# Side-chain replacements in a nanobody against bacterial killer protein

Target, bacterial killer protein: MIKSIKHKGLKKLFDSGGKNTRGINPDHEDKLRDQLAALDSATDIADMDLPGWRLHPLKGKDKGRHAIWVSGNWRMTFEFENGDAYVVDYEDYH

Starting nanobody, numbered sequentially rather than by an antibody scheme: ELQLVESGGGLVQAGGSLTVSCAASGSDEDIPDMGWSRQAPGKERELVAEISYVGRAEYADTVKGRFTISRDNAKNTLYLQMNSLKPEDTAMYYCAAILGDDPDFGKFSYWGQGTQVTVSG

Modelled complex:
Amino acid sequence: MIKSIKHKGLKKLFDSGGKNTRGINPDHEDKLRDQLAALDSATDIADMDLPGWRLHPLKGKDKGRHAIWVSGNWRMTFEFENGDAYVVDYEDYH
Amino acid sequence: ELQLVESGGGLVQAGGSLTVSCAASGSDEDIPDMGWSRQAPGKERELVAEISYVGRAEYADTVKGRFTISRDNAKNTLYLQMNSLKPEDTAMYYCAAILGDDPDFGKFSYWGQGTQVTVSG
Repeated sequence: MIKSIKHKGLKKLFDSGGKNTRGINPDHEDKLRDQLAALDSATDIADMDLPGWRLHPLKGKDKGRHAIWVSGNWRMTFEFENGDAYVVDYEDYH
Repeated sequence: ELQLVESGGGLVQAGGSLTVSCAASGSDEDIPDMGWSRQAPGKERELVAEISYVGRAEYADTVKGRFTISRDNAKNTLYLQMNSLKPEDTAMYYCAAILGDDPDFGKFSYWGQGTQVTVSG
């Protein structure tokens, strides 16, 4: 289950059941809805391993987090522990 | 600078087996997706197999049941075990990868130079 979301627009999208898209790139809405739904229902990190999502762990300052690809340079990042997701973020990555 | 180096190619008789390997180096991040493609003379390059970071594999119909893709994330090494080889499997085999932040949607961005597999008989 998702326990906390850092990105304000992503939190609004999640808390509204996918209806409030303020602060979300319109081109990403459907993918972010799919990714949030998958993350909220995930019991194991491998449940986030969908085709084209590029699931992988992060290193360095972001050790303990995972990333999945949204579109272009954008990604969803999160900590995942015991079936729960924390500090879910949506960021432009370079 | 992610670099991919294939090895293990060679000449093998039809019905035989061969494993090709790919060593990955020079990446600051773990590699999300990796795969094998092949190109026979005069033909287009075709995807043979791909594998996610956590080990989910997908195969071309032409190799299902005969080929097995695997990866060792600790060694950054990708493998393709090829069984029941046919003359039609003769091709240059290329290792491929994509990183998490690459802009190319649905495409591998990094390629090795290839290793030749030749199946005779």

All structures and changes in binding described here were predicted, not measured.

## V54→L

With V54→L in the binder's CDR2, the complex was predicted to be more stable. Valine had rested against target A46 and D49. Leucine kept those contacts and also reached target I45 and L55, suggesting that the longer side chain filled a partly hydrophobic patch more completely. This variant became the reference, the best design so far and the basis for the next replacement.

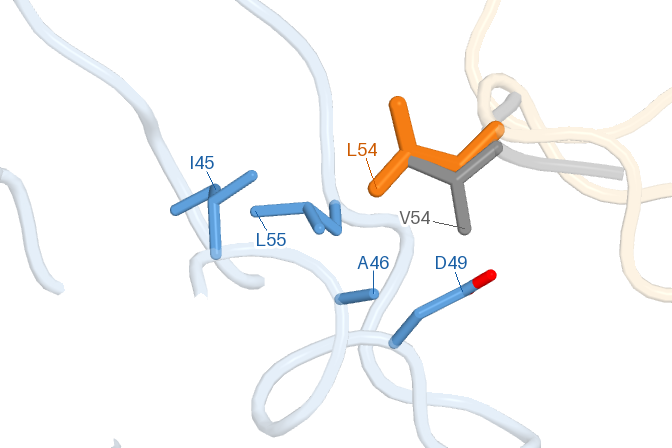
V54→L beside target I45, A46, D49 and L55, with the old side chain gray, the new one orange and target residues blue. Dashes in these pictures mark polar contacts in a single prediction; a bond that most other predictions lack is treated as absent in the text.

## P32→V

Once P32→V was introduced in CDR1, the nanobody became a tighter binder in the prediction. Valine met target R54 and H56 as proline had, but the pose shifted, and binder D33 and E50 formed salt bridges with target R54. Binder L99 and D102 lost their backbone hydrogen bonds to that arginine, and binder L54 lost contact with target I45. The new charge pairing may have outweighed these losses. The replacement was kept.

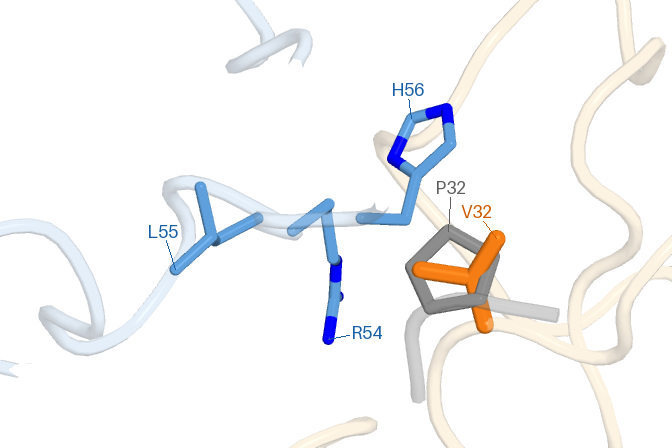
P32→V with target R54, L55 and H56.

## G100→A

When G100→A was introduced into the reference, predicted binding held steady. Both residues only grazed target H56 and R75, so the added methyl group apparently found little to do at this CDR3 position. Glycine stayed.

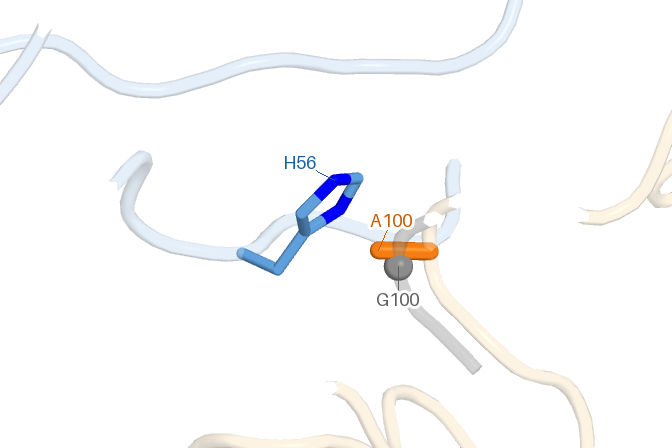
G100→A near target H56.

## L54→N

A binder carrying L54→N was expected to form a less stable complex. Leucine had lain against target A46, D49 and L55, whereas asparagine merely brushed the latter two. A polar amide was probably a poor substitute for leucine's nonpolar surface, and the reference kept L54.

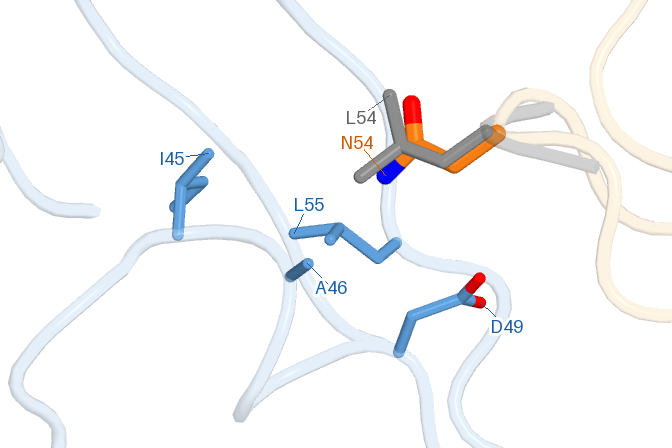
L54→N beside target I45, A46, D49 and L55.

## P103→Q

After P103→Q in CDR3, the nanobody was modelled as neither a tighter nor a weaker binder. Glutamine preserved the hydrogen bond between the binder's main chain and that of target N73, and its side chain also bonded to N73. Such a bond may only repay the cost of displacing water. Proline was retained.

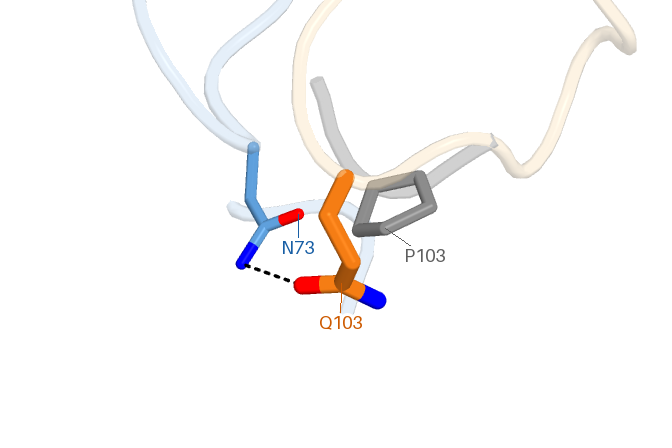
P103→Q with target N73.

## P103→E

When the reference received P103→E, computed binding stayed about the same. The backbone hydrogen bond with target N73 persisted, and the new carboxylate found no partner on the target. The reference was unchanged.

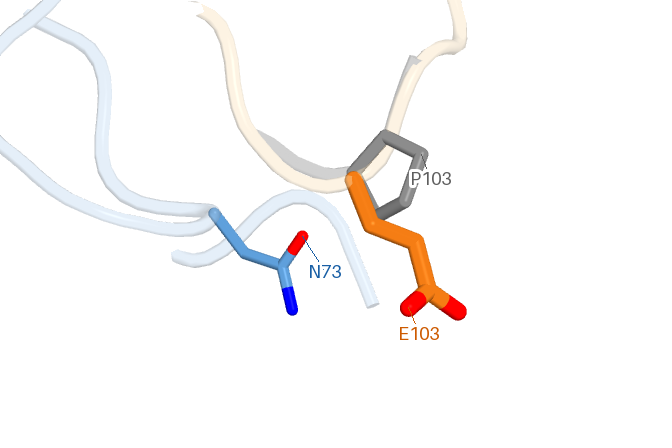
P103→E with target N73.

## R56→K

With R56→K in the binder's CDR2, the predicted complex became less stable. Arginine had formed a salt bridge with target D49, donated hydrogen bonds to the backbone of target D49 and L50, and lain along those residues and P51. Lysine retained only packing against D49. Positive charge alone thus seemed insufficient, probably because lysine lacks the broad, flat guanidinium group that can bond in several directions. Arginine stayed.

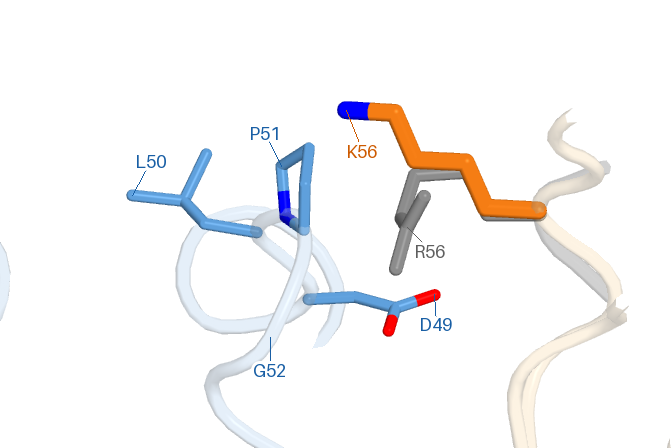
R56→K beside target D49, L50, P51 and G52.

## P103→V

Once P103→V was made, the nanobody was predicted to bind about as tightly as before. Valine lost the backbone hydrogen bond with target N73 and only skimmed target G72, N73 and R75. That bond therefore appeared dispensable, but the variant offered no advantage and was set aside.

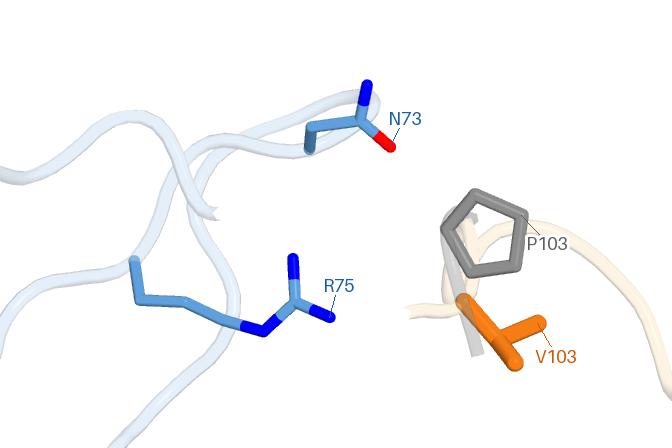
P103→V near target N73 and R75.

## D28→W

When D28→W entered CDR1 of the reference, modelled binding was essentially unchanged. The backbone of binder D28 had formed a hydrogen bond with target K59, while tryptophan made no lasting target contact. A large hydrophobic side chain generally helps only if it has a surface to cover. Aspartate remained.

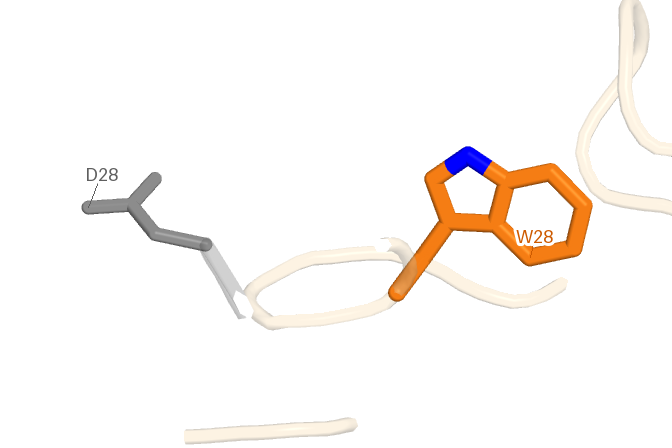
D28→W, with the previous binder superimposed on the new pose and no target residue near enough to draw.

## L54→T

Given L54→T, the binder was predicted to form a far less stable complex. Threonine touched target D49 and gained a hydrogen bond to it, but no longer reached target A46 or L55. Together with the valine and asparagine results, this suggested that the position rewarded nonpolar reach more than an added polar bond. Leucine was retained.

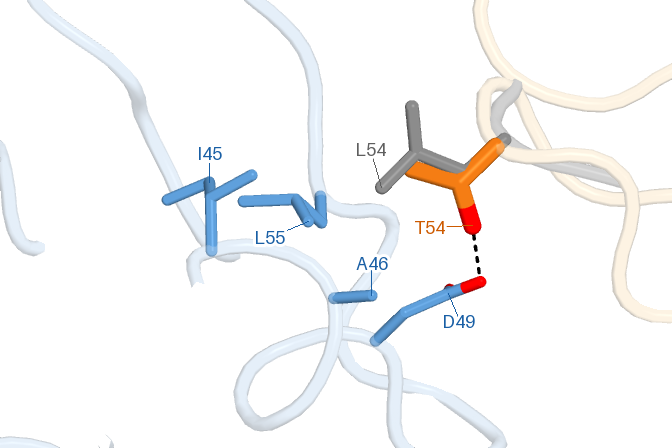
L54→T beside target I45, A46, D49 and L55.

## F105→L

Once F105→L was introduced in CDR3, the nanobody was computed to be a tighter binder. Leucine gave up contact with target H56 but still nestled against target R54, W69 and R75 and kept the backbone hydrogen bond to R54. The backbone of binder G100 also gained a hydrogen bond to target R75. The smaller side chain may have let the loop settle more favorably. This variant became the reference.

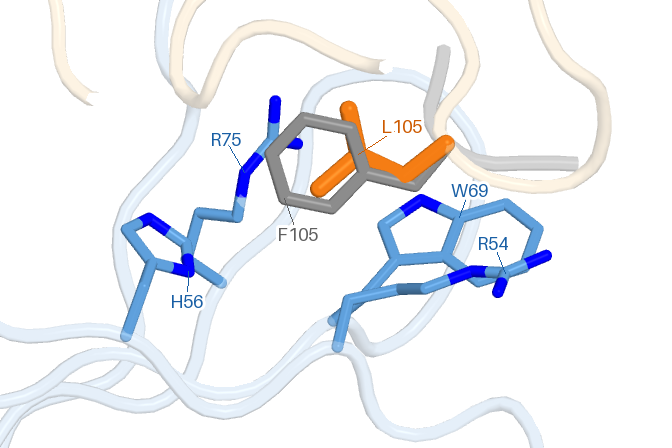
F105→L among target R54, H56, W69 and R75.

## D30→V

When D30→V was introduced into CDR1 of the reference, predicted binding improved. Valine gave up aspartate's salt bridge with target K59, stayed in contact with that lysine and added target P57. Salt bridges exposed to water often contribute little, and nonpolar contact with the proline ring and the lysine's hydrocarbon stem was plausibly worth more. The replacement was carried forward.

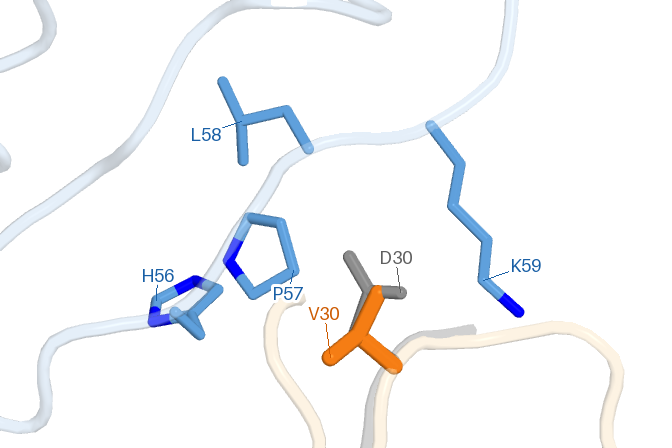
D30→V beside target H56, P57, L58 and K59.

## E29→A

With E29→A in the binder, the complex was expected to be about as stable as before. Glutamate and alanine each made only glancing contact with target K59, so the charge probably contributed little. The reference kept E29.

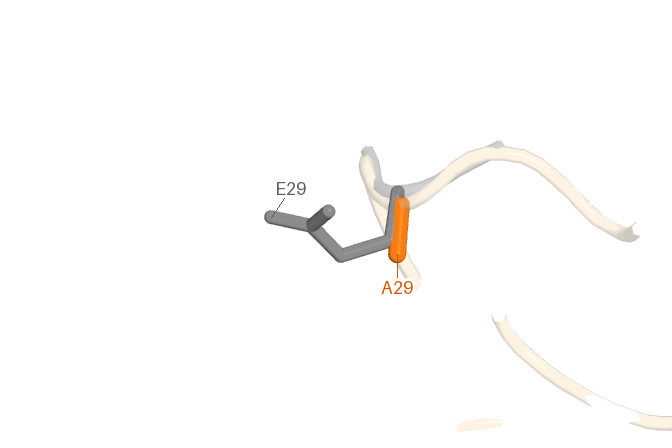
E29→A, with no target residue near enough to draw.

## V32→T

After V32→T, the nanobody became a weaker binder in the prediction. Threonine resembles valine in shape but has a hydroxyl in place of a methyl group. It kept contact with target H56 and lost target R54, which also lost its salt bridge with binder E50. Hydrogen bonds from binder R56 to target L50 and from binder P103 to target N73 disappeared too. Binder I98 and D104 newly met target W69, and D104 formed a backbone bond with target G72, but these gains apparently did not compensate. Valine stayed.

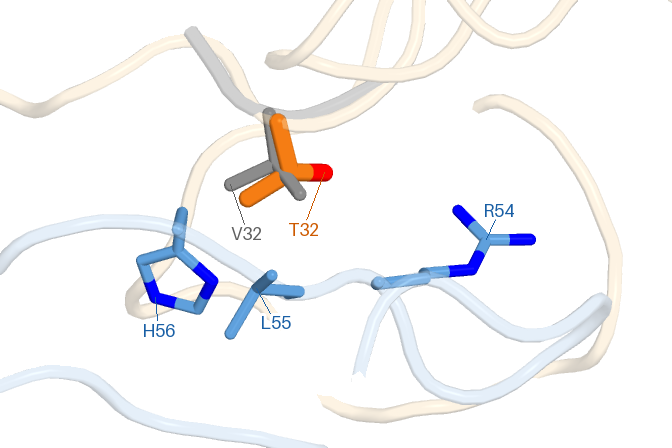
V32→T with target R54, L55 and H56.

## G106→D

When G106→D was made in CDR3 of the reference, computed binding held level. Aspartate preserved the backbone hydrogen bond to target R54 and added contact with target W69, although a carboxylate probably gained little beside a largely nonpolar ring. Glycine was retained.

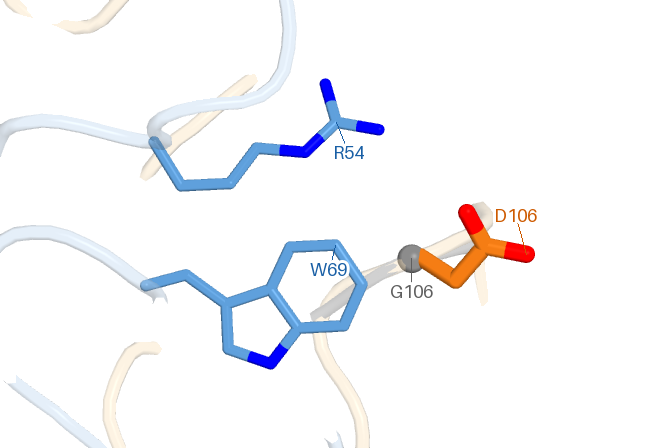
G106→D near target R54 and W69.

## Y53→S

A binder with Y53→S in CDR2 was predicted to form a less stable complex. Tyrosine had leaned against target P57, and serine exchanged that contact for a hydrogen bond to the backbone of target L55. Aromatic rings pair well with proline, and the new bond seemingly could not replace that surface. Tyrosine stayed.

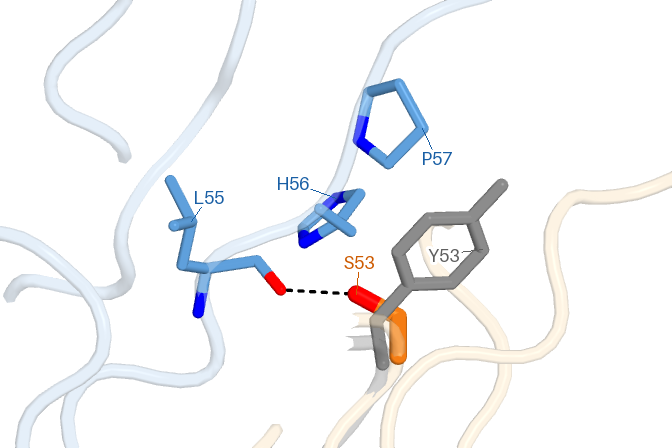
Y53→S beside target L55, H56 and P57.

## P103→N

Once P103→N was introduced, the nanobody was modelled as a weaker binder. Asparagine lost the main-chain bond with target N73, yet contacted target G72 and N73 and hydrogen-bonded to N73 and R75. The backbones of binder D102 and D104 also gained bonds to target R54. However, binder D33 lost its packing and salt bridge with that arginine, and binder V30 left target P57. Since glutamine, glutamate and valine had been tolerated here in an earlier reference, these distant losses were a likelier cause than the removal of proline. The variant was dropped.

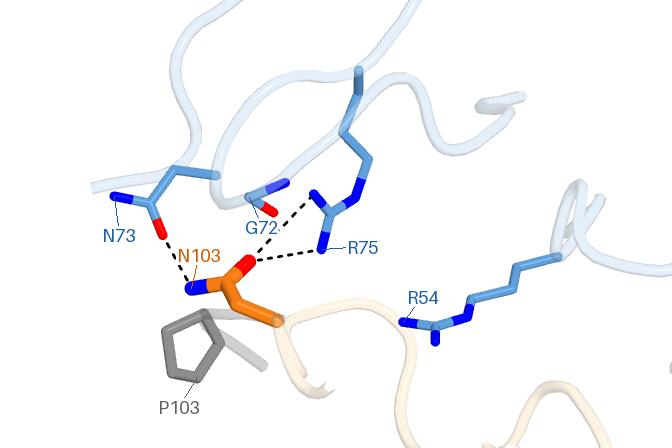
P103→N with target R54, G72, N73 and R75.

## I98→T

When I98→T was introduced into CDR3 of the reference, predicted binding declined. Both side chains lay against target R54, so the local contacts did not explain the result. Elsewhere, binder D33 again parted from target R54, and binder V30 from target P57. These losses may have outweighed a new contact between binder Y53 and target H56, along with a backbone bond from binder D102 and a salt bridge from binder D104 to target R54. Isoleucine was retained.

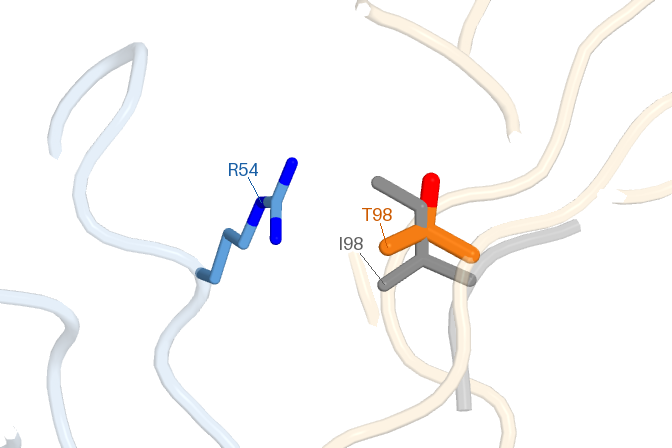
I98→T beside target R54.

## D30→V/P32→V/V54→L/F105→L

The best design overall combined these four replacements. It was predicted to bind far better than the starting nanobody, and its interface was modelled with confidence.

Final sequence: ELQLVESGGGLVQAGGSLTVSCAASGSDEVIVDMGWSRQAPGKERELVAEISYLGRAEYADTVKGRFTISRDNAKNTLYLQMNSLKPEDTAMYYCAAILGDDPDLGKFSYWGQGTQVTVSG

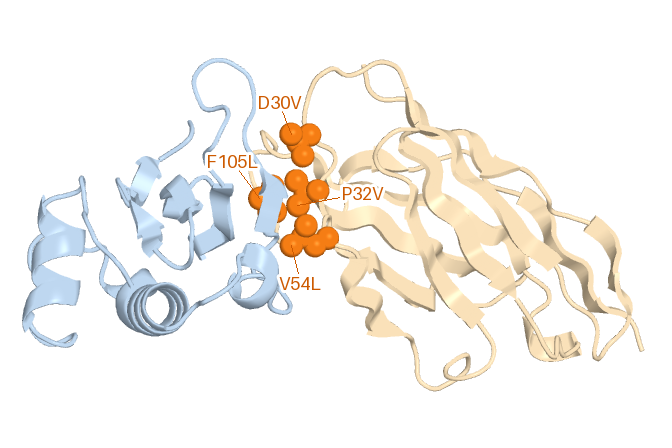
The whole final complex, with the target pale blue, the binder pale orange and the side chains that differ from the start as orange spheres.

## What the target asked of a binder

The predictions favored a binder that surrounded target R54. Binder D33 and E50 supplied negative charge, V32, I98 and L105 supplied aliphatic surface, and the backbones of L105 and G106 supplied hydrogen bonds. At binder position 105, which also faced target W69 and R75, leucine was preferred to the bulkier phenylalanine.

Around target D49, which also bonded to binder S52, the predictions favored arginine at binder position 56 and a leucine at position 54 that could reach target I45, A46 and L55. Target P57 was best served by an aromatic ring at binder position 53 and a small hydrophobic side chain at position 30.

The predictions argued against small polar residues at binder positions 32, 53, 54 and 98, lysine at 56 and asparagine at 103. The other replacements at 103, and those at 28, 29, 100 and 106, made little difference. Added side-chain hydrogen bonds did not improve predicted binding, whereas well-fitted nonpolar side chains accompanied every gain.